# An antibody Fv against a peptidase M15C domain-containing protein

The starting design is an antibody Fv that sits against a helix and neighbouring loop residues of a peptidase M15C domain-containing protein.

Target: MGFKFSERSKSRMAGVHPELVLVFHEALAVSPIDFGIPEHGGLRSAEEQYSLFLDNKSKADGYNKLSNHQSGNALDFYAYLNGAASWDKVHLAMVAATILSTAARLKEQGKISISIRWGGTFGNKGRSFHGWDYPHMEVIS

Starting design: VH: QVQLQESGPGLVKPSETLSLTCTVSGFSLSSKLVHWVRQAPGKGLEWLGVIKGGTDTTYNTPFTSRLTISVDTSKNQFSLKLSSVTAADTAVYYCARGDPPAIAHWGQGTLVTVSS VL: EIVLTQSPDFQSVTPKEKVTITCRASQSVKKVLHWYQQKPDQSPKLLIKHADELQSGIPSRFSGSGSGTDFTLTINSLEAEDAATYYCQQNYSDLLTFGQGTKLEIK

The predicted pose of the binder on its target:
């Protein structure tokens, strides 16, 4: 039996693109590592995004530079193991690989129409997997 | 009642450091973007820089070597220091608060003259 | 640096006329362009945000339009109190810039 999202994580996915939510549920069911949705990891209001910007947790201010979280086109995640949240790049990459492979399979099966992109590829023009936003997934199409 | 008020000397000698303070009320400096903008006599508005959340600064390119913006959150004050001034730095200096998406609250401005 | 160029630099206008001021950006700022009014010896006052959103408390005779590189501020029936200098400003870039200003005089 695979992992399932807590009620807290489910509530944090409210208003997010339903196909992205489906990918996350299906990925968790087969994931080798448990994972969850952090606070502010789903849909964000402009005011919520601005607060993150002021705290230097985002470069998008929510008004002049928008985040994909504001349109419901992104989800963040954290790994969970040994009874604690983990932001370790190895753990996040294992979760990301599971999410990406699940999205590819669901799209091949015709269950979703979207493609997704992992924040671990952001920066350096996408030339490495040492991107700046390891906990981030977003819809690209 | 959001208010911003500039204060400091109106006359500064060339090569010295121009130092201004903006005292704010009605909000916390840790929760807003605050800007310095100046206007030379008969000229347009020139953005100098911003401090975000009391800690993160961005300066306009010509001023990166001369300008320091800092905050004292316990006094609700933020300051501007501009080193090595010349007559070209004579201007009215405004402090202002960013209210997304734009800048809606401005101080009254203070004239600083750079002269021997 | 994103340069904003306003036109005209100066305009003498008759009350109740329609006035149009333009602002051109050296590269796209999408809709992240704002308009300010500055009367003599006063601080700038925000009029329009995001190209076309009227700021609270600003009379409806003011309006804005545009996107990308070309923007327009319109005063639909000029009043004597509208004699001022008008500035466009972008903050699409982390380096904020203002246009050079457009001075309106009555008569």
């Amino acid at each position: 039996m695979g992992f399932k999202f807590s009620e807290r994580s489910k509530s944090r996915m409210a208003g997010v693109h339903p196909e992205l939510v489906l990918v996350f549920h299906e990925a968790l069911a087969v994931s080798p590592i448990d994972f969850g949705i952090p606070e502010h990891g789903g849909l964000r209001s402009a005011e919520e995004q601005y607060s993150l910007f002021l705290d230097n947790k985002s470069k998008a201010d929510g008004y002049n530079k928008l985040s994909n979280h504001q349109s419901g086109n992104a989800l963040d995640f954290y790994a969970y193991l040994n009874g604690a949240a983990s932001w370790d790049k190895v753990h996040l990459a294992m979760v990301a690989a599971t999410i990406l492979s699940t999205a590819a399979r669901l799209k091949e099966q015709g269950k979703i129409s979207i493609s997704i992109r992992w924040g671990g590829t952001f920066g350096n023009k996408g030339r490495s997997f040492h991107g700046w936003d390891y906990p981030h997934m977003e819809v690209i199409s | 009642q959001v208010q911003l008020q500039e204060s400091g000397p109106g006359l500064v000698k060339p090569s010295e450091t121009l130092s201004l303070t903006c005292t704010v009320s009605g909000f916390s400096l840790s929760s807003k973007l605050v800007h310095w903008v100046r206007q030379a006599p008969g000229k347009g508005l020139e953005w100098l820089g911003v401090i975000k959340g009391g800690t993160d600064t961005t300066y306009n390119t010509p001023f990166t070597s001369r300008l320091t913006i800092s905050v004292d959150t316990s006094k609700n004050q933020f300051s501007l220091k501009l080193s090595s001034v010349t007559a070209a730095d004579t201007a009215v200096y405004y402090c202002a608060r960013g209210d997304p998406p734009a800048i809606a609250h401005w101080g009254q401005g203070t004239l600083v003259t750079v002269s021997s | 640096e994103i340069v904003l160029t306003q036109s005209p630099d100066f305009q003498s206008v008759t009350p109740k006329e329609k006035v149009t001021i333009t602002c051109r950006a050296s590269q796209s700022v999408k809709k992240v362009l704002h308009w300010y009014q500055q009367k003599p010896d006063q601080s700038p006052k925000l009029l329009i945000k995001h190209a076309d959103e009227l700021q609270s408390g600003i009379p409806s005779r003011f309006s804005g339009s545009g996107s990308g590189t070309d923007f327009t501020l319109t005063i639909n029936s000029l009043e004597a109190e509208d004699a001022a200098t008008y500035y466009c400003q972008q903050n699409y870039s982390d380096l904020l810039t203002f246009g050079q200003g457009t001075k309106l005089e009555i008569k």

Binder residues carry H: (heavy chain) or L: (light chain) and are numbered sequentially along each chain; target residues have no prefix. Every structure and mutation effect here is inferred from computational prediction, not measured.

On the helix, H:L33 rests against Y50 and F53. H:K52 lies along F53 and L54 and hydrogen-bonds to N56 and the F53 backbone, while H:P100 nestles against Y50 and Y63. In the loop, N64 meets L:V32 and hydrogen-bonds with L:H50, L:N91 and the H:P101 backbone. L:H50 also bonds to the Y63 backbone, and L:D94 forms a salt bridge with K65.

Each step mutates the running best, initially this design, and only improvements carry forward.

## Step 1: P to W at position H:100, H to Y at position L:50

If these mutations are applied, predicted binding drops sharply. The compact proline against Y50 and Y63 and the histidine bonded to Y63 and N64 both give way to larger rings. Crowding is plausible, but the variant has no reliable placement, and either mutation could be responsible.

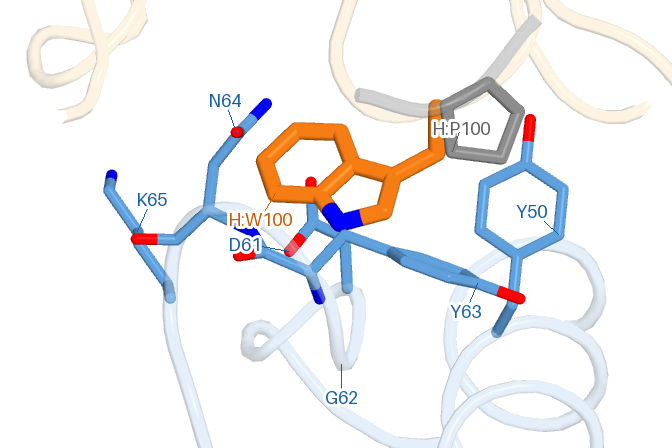
P to W at H:100, overlaid on the earlier pose, with the old side chain gray, the new orange, and target residues including Y50 and Y63 blue. Here and below, any dashes link polar atoms that lie close in one sampled model; the text counts only contacts that most of the models share.

## Step 2: S to G at position H:31, L to R at position H:33

With this pair included, the binder is expected to fall far short of the running best. H:S31 only grazes L54, whereas H:L33 covers Y50 and F53. The new contacts are uncertain, but a charge may suit those rings poorly, and glycine may loosen the loop.

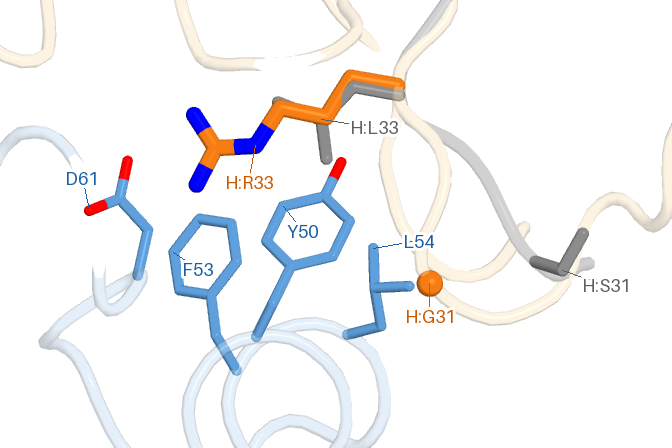
L to R at H:33 and S to G at H:31, overlaid on the earlier pose near Y50, F53 and L54.

## Step 3: S to H at position H:31, Y to N at position L:92

The predicted effect of these mutations is reduced target engagement. Both original residues are peripheral, with H:S31 brushing L54 and L:Y92 brushing K65. Such light contacts do not explain the loss, and the variant's position is unresolved.

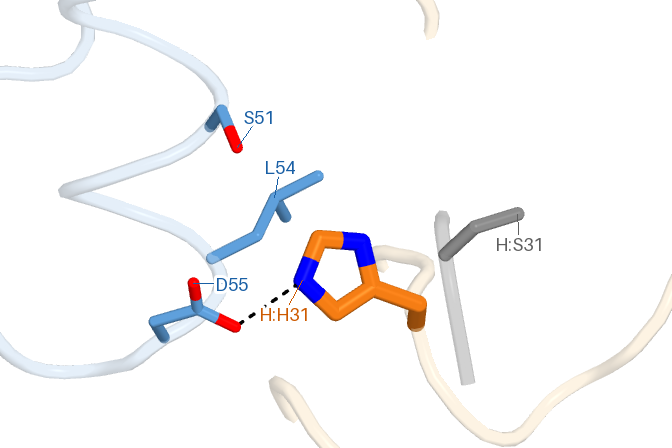
S to H at H:31, beside S51, L54 and D55.

## Step 4: P to H at position H:101, N to H at position L:91

If both histidines go in, modelled binding falls steeply. The H:P101 backbone and L:N91 both hydrogen-bond to N64 beforehand. Bulkier rings may not fit around that asparagine, though no dependable structure shows this or separates the mutations.

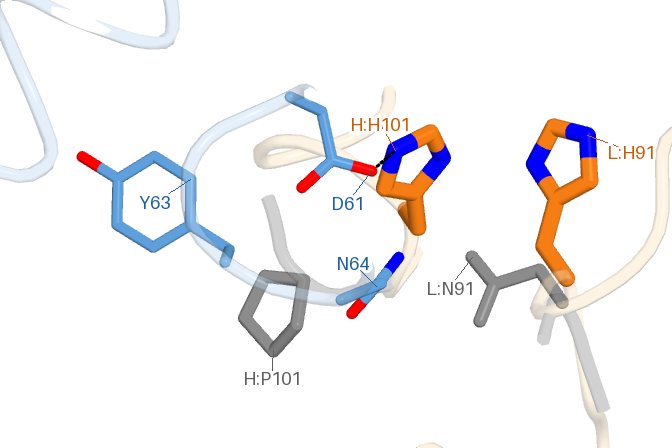
P to H at H:101 and N to H at L:91, with D61, Y63 and N64.

## Step 5: K to S at position H:32

With this mutation alone, the binder is predicted to underperform the running best. The lysine only skims L54, and the serine variant cannot be placed with confidence, so the contacts leave the decline unexplained.

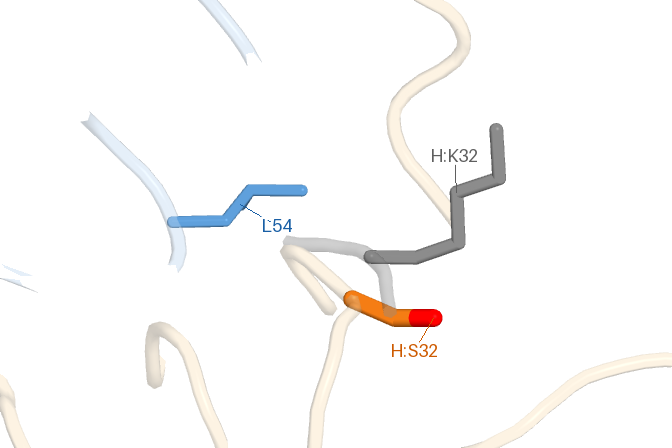
K to S at H:32, beside L54.

## Step 6: K to N at position L:30

The computed effect on engagement is a large reduction. L:K30 has no persistent target contact, and the variant has no clear binding mode. An indirect role in loop shape or overall charge is possible, but speculative.

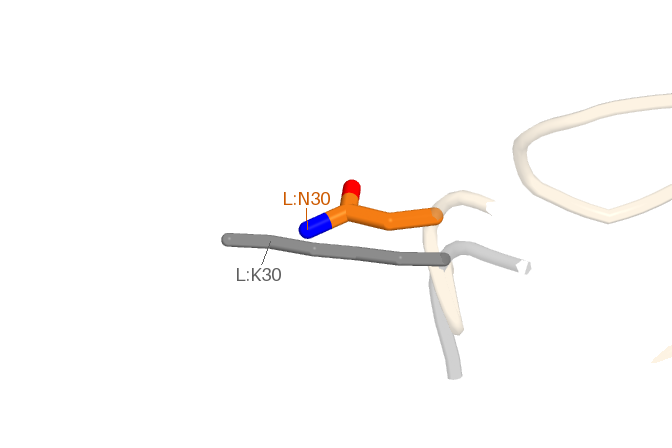
K to N at L:30, with no target residue near enough to draw.

## Step 7: L to D at position H:33, D to T at position H:56

If this pair is applied, predicted binding goes far down. Originally H:L33 leans on Y50 and F53 while H:D56 hardly reaches N56; the new arrangement is uncertain. Together with step 2, this suggests that the aromatic patch disfavors either charge, although neither step isolates H:33.

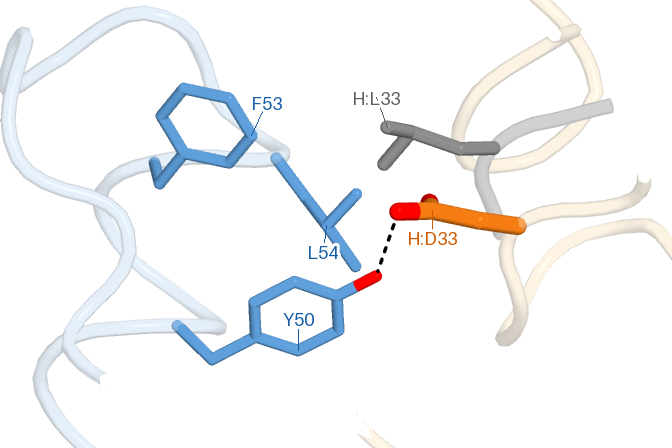
L to D at H:33, with Y50, F53 and L54.

## Step 8: K to E at position H:32

Carrying this glutamate, the binder is expected to trail the running best badly. No trustworthy pose emerges, and the lysine's faint contact with L54 explains little. Reversing the charge costs more than removing it in step 5, which hints at longer-range electrostatics.

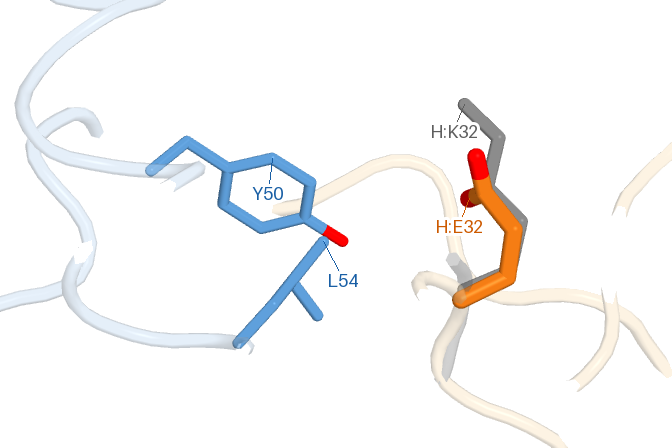
K to E at H:32, overlaid on the earlier pose near Y50 and L54.

## Step 9: K to I at position H:52

The modelled effect is greatly reduced engagement. Lysine does double duty here, lying against F53 and L54 while hydrogen-bonding to N56 and the F53 backbone. Isoleucine keeps the hydrocarbon character but has no side-chain donor, a likely cause, though its placement is unknown.

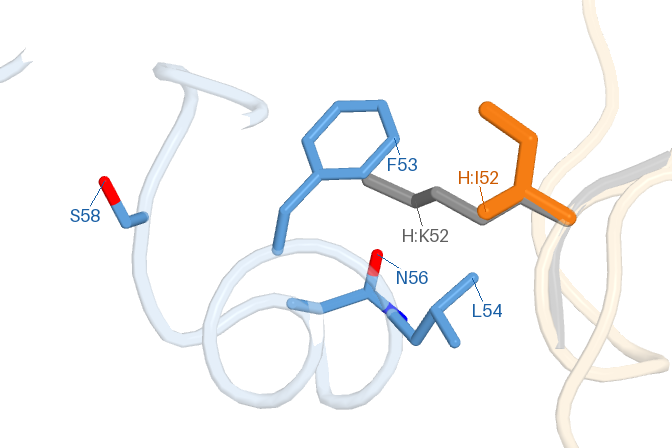
K to I at H:52, overlaid on the earlier pose near F53, L54 and N56.

## Step 10: P to V at position H:100

If valine takes this position, predicted binding goes down. Proline fits against Y50 and Y63, while valine's contacts remain unsettled. Both are small and nonpolar, so proline's ring shape or its restraint on the backbone probably matters.

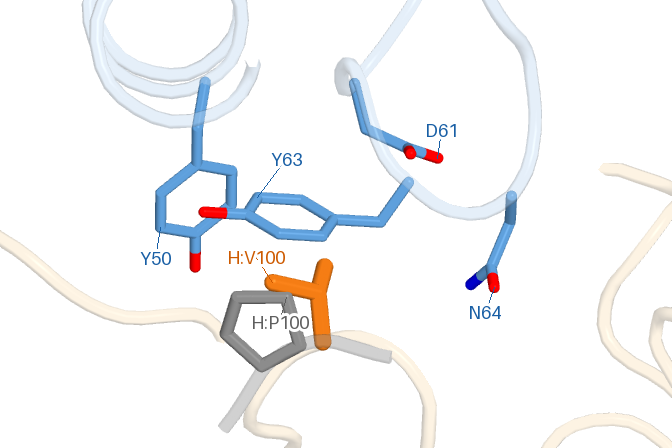
P to V at H:100, with Y50, Y63 and N64.

## Step 11: G to A at position H:54, V to N at position L:32

As long as both are included, the binder is predicted to underperform the running best. H:54 makes no lasting target contact either way. L:N32 keeps valine's contact with N64 and adds a hydrogen bond to its backbone, but the bond from L:N91 to N64 disappears. A new polar partner may thus disturb an existing network, although the alanine could also contribute.

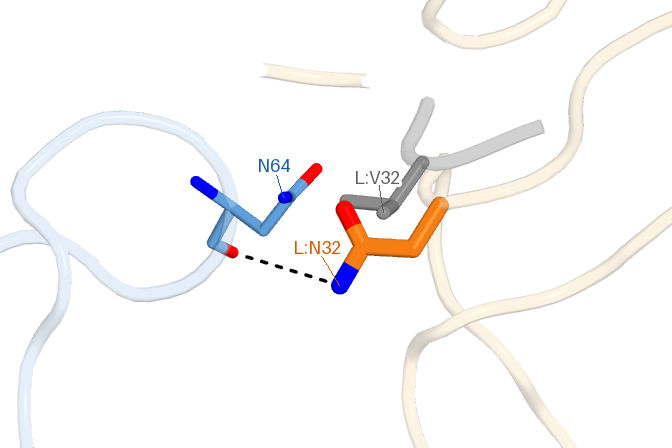
V to N at L:32, beside N64.

## Step 12: K to F at position H:52

The expected effect is a steep loss of engagement. Phenylalanine could in principle stack with F53, but no convincing pose appears. Like isoleucine, it cannot reproduce lysine's bonds to N56 and the F53 backbone, strengthening the case for a donor here.

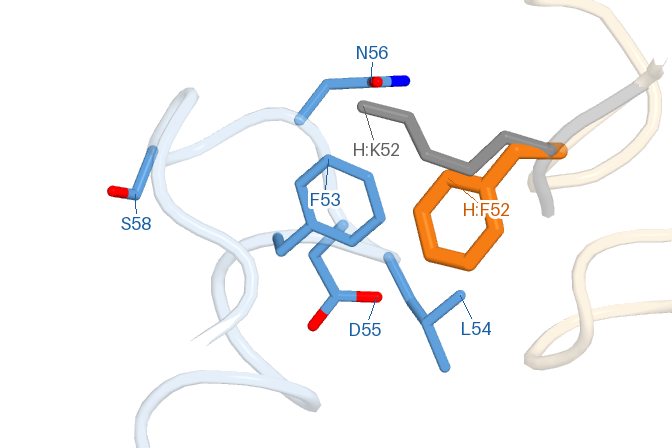
K to F at H:52, overlaid on the earlier pose near F53, L54 and N56.

## Step 13: P to F at position H:100

If this mutation is made, computed binding falls sharply. Proline's fit against Y50 and Y63 gives way to an undetermined arrangement. Phenylalanine fares worse than valine, suggesting that bulk adds to the cost of losing proline, consistent with step 1.

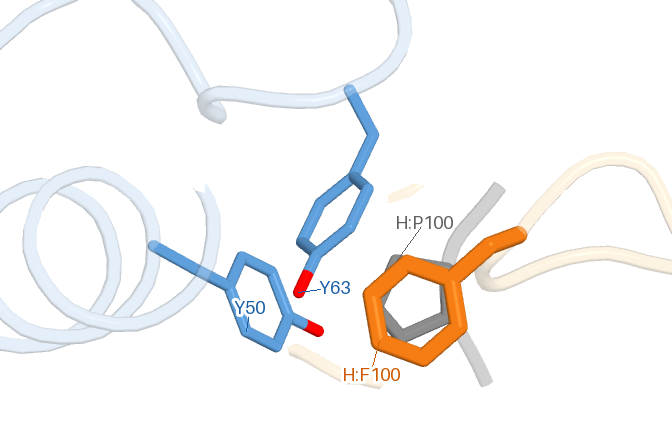
P to F at H:100, with Y50 and Y63.

## Step 14: P to L at position H:101, N to T at position L:91

With these mutations, the binder is expected to lag behind the running best. Both original residues bond to N64, and their replacements cannot be reliably located. Leucine may relax the loop, or threonine may be too short; the pair cannot distinguish these explanations.

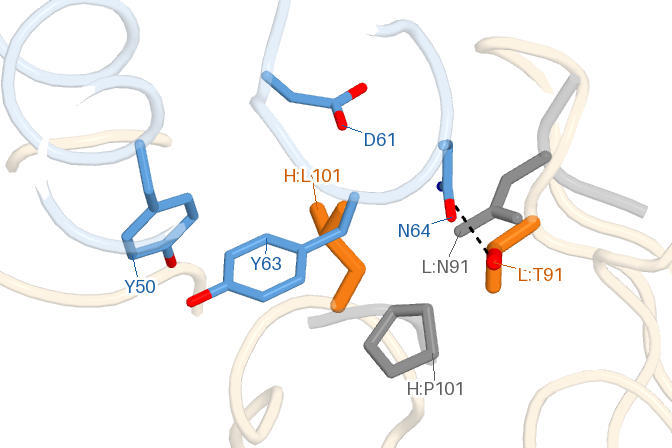
P to L at H:101 and N to T at L:91, with Y50, Y63 and N64.

## Step 15: K to S at position H:32, N to D at position L:91

The predicted effect is improved engagement, and both mutations enter the running best. H:S32 just skims L54, as lysine does. L:D91 keeps the hydrogen bond to N64 and adds one through its own backbone. H:P101 trades its bond to N64 for contact with Y50 and Y63, and the H:G98 backbone bonds to Y50.

Since the serine alone is unfavorable in step 5, aspartate probably drives the gain, though the mutations may interact. It preserves asparagine's shape while being a stronger hydrogen-bond acceptor, which may suit the N64 amide.

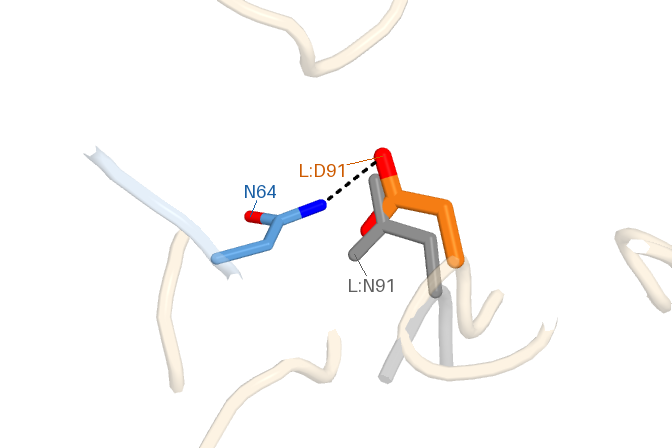
N to D at L:91, beside N64.

## Step 16: S to K at position H:31, D to S at position L:52

If these are added, predicted binding goes up, and both carry forward. Where serine only brushes L54, the longer, positive H:K31 forms a salt bridge with D55. H:T55 also gains a hydrogen bond to N56. L:52 has no stable target contact before or after. The salt bridge is an appealing explanation, but both mutations make the binder more positive, and neither is tested alone.

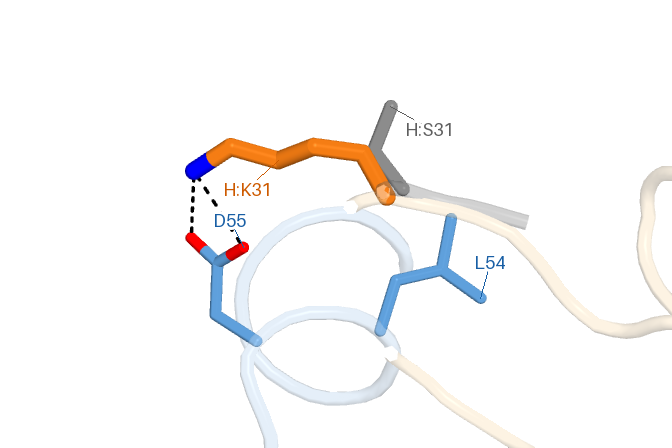
S to K at H:31, with L54 and D55.

## Step 17: G to T at position H:98

With threonine included, the binder is predicted to outbind the running best, and replaces it. Glycine's backbone bond to Y50 gives way to a glancing contact. H:P101 stops pressing against Y50, Y63 and N64 and regains its backbone bond to N64. The bonds from H:K52 to the F53 backbone and L:H50 to the Y63 backbone, seen at the start, also reappear. Threonine is less flexible than glycine, so it may help by steadying the CDR-H3 loop.

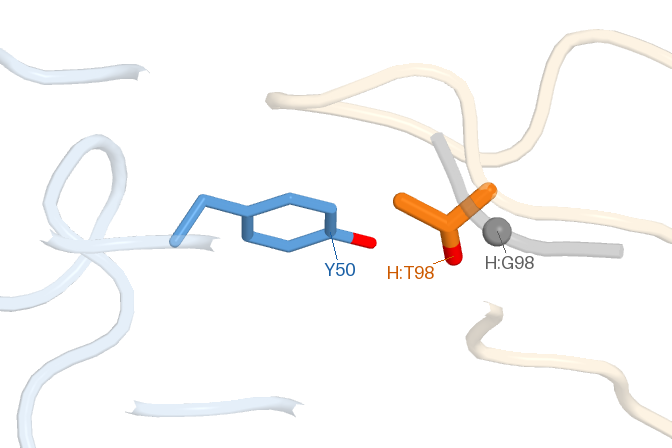
G to T at H:98, beside Y50.

## The final design

The best design overall comes from step 17. It carries S to K at H:31, K to S at H:32, G to T at H:98, D to S at L:52 and N to D at L:91. Its predicted binding is far better than the starting design's, with moderate confidence in the modelled interface.

Final design: VH: QVQLQESGPGLVKPSETLSLTCTVSGFSLSKSLVHWVRQAPGKGLEWLGVIKGGTDTTYNTPFTSRLTISVDTSKNQFSLKLSSVTAADTAVYYCARTDPPAIAHWGQGTLVTVSS VL: EIVLTQSPDFQSVTPKEKVTITCRASQSVKKVLHWYQQKPDQSPKLLIKHASELQSGIPSRFSGSGSGTDFTLTINSLEAEDAATYYCQQDYSDLLTFGQGTKLEIK

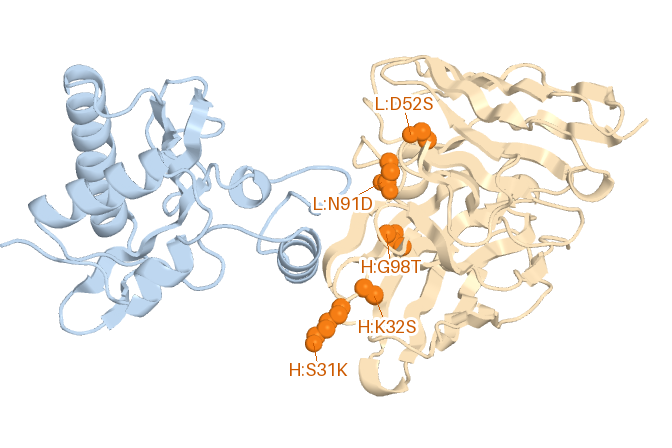
The final complex, with the target pale blue, the binder pale orange and side chains that differ from the start as orange spheres.

## What this target wants

Around Y50, F53 and Y63, the predictions favor modest nonpolar side chains: leucine at H:33 and proline at H:100. At H:52 they favor lysine, which combines a hydrocarbon stem with a hydrogen-bonding tip.

Around N64, they favor a closely fitted network of aspartate at L:91, histidine at L:50 and the H:P101 backbone, flanked by L:V32, with L:D94 pairing with K65. Threonine is preferred to glycine at H:98. Lysine at H:31 may help, though its salt bridge is not among the final design's main contacts.

The predictions disfavor aromatic bulk at H:100, purely nonpolar residues at H:52, glutamate at H:32 and asparagine at L:30. Paired mutations also argue, less firmly, against charge at H:33 and larger side chains around N64.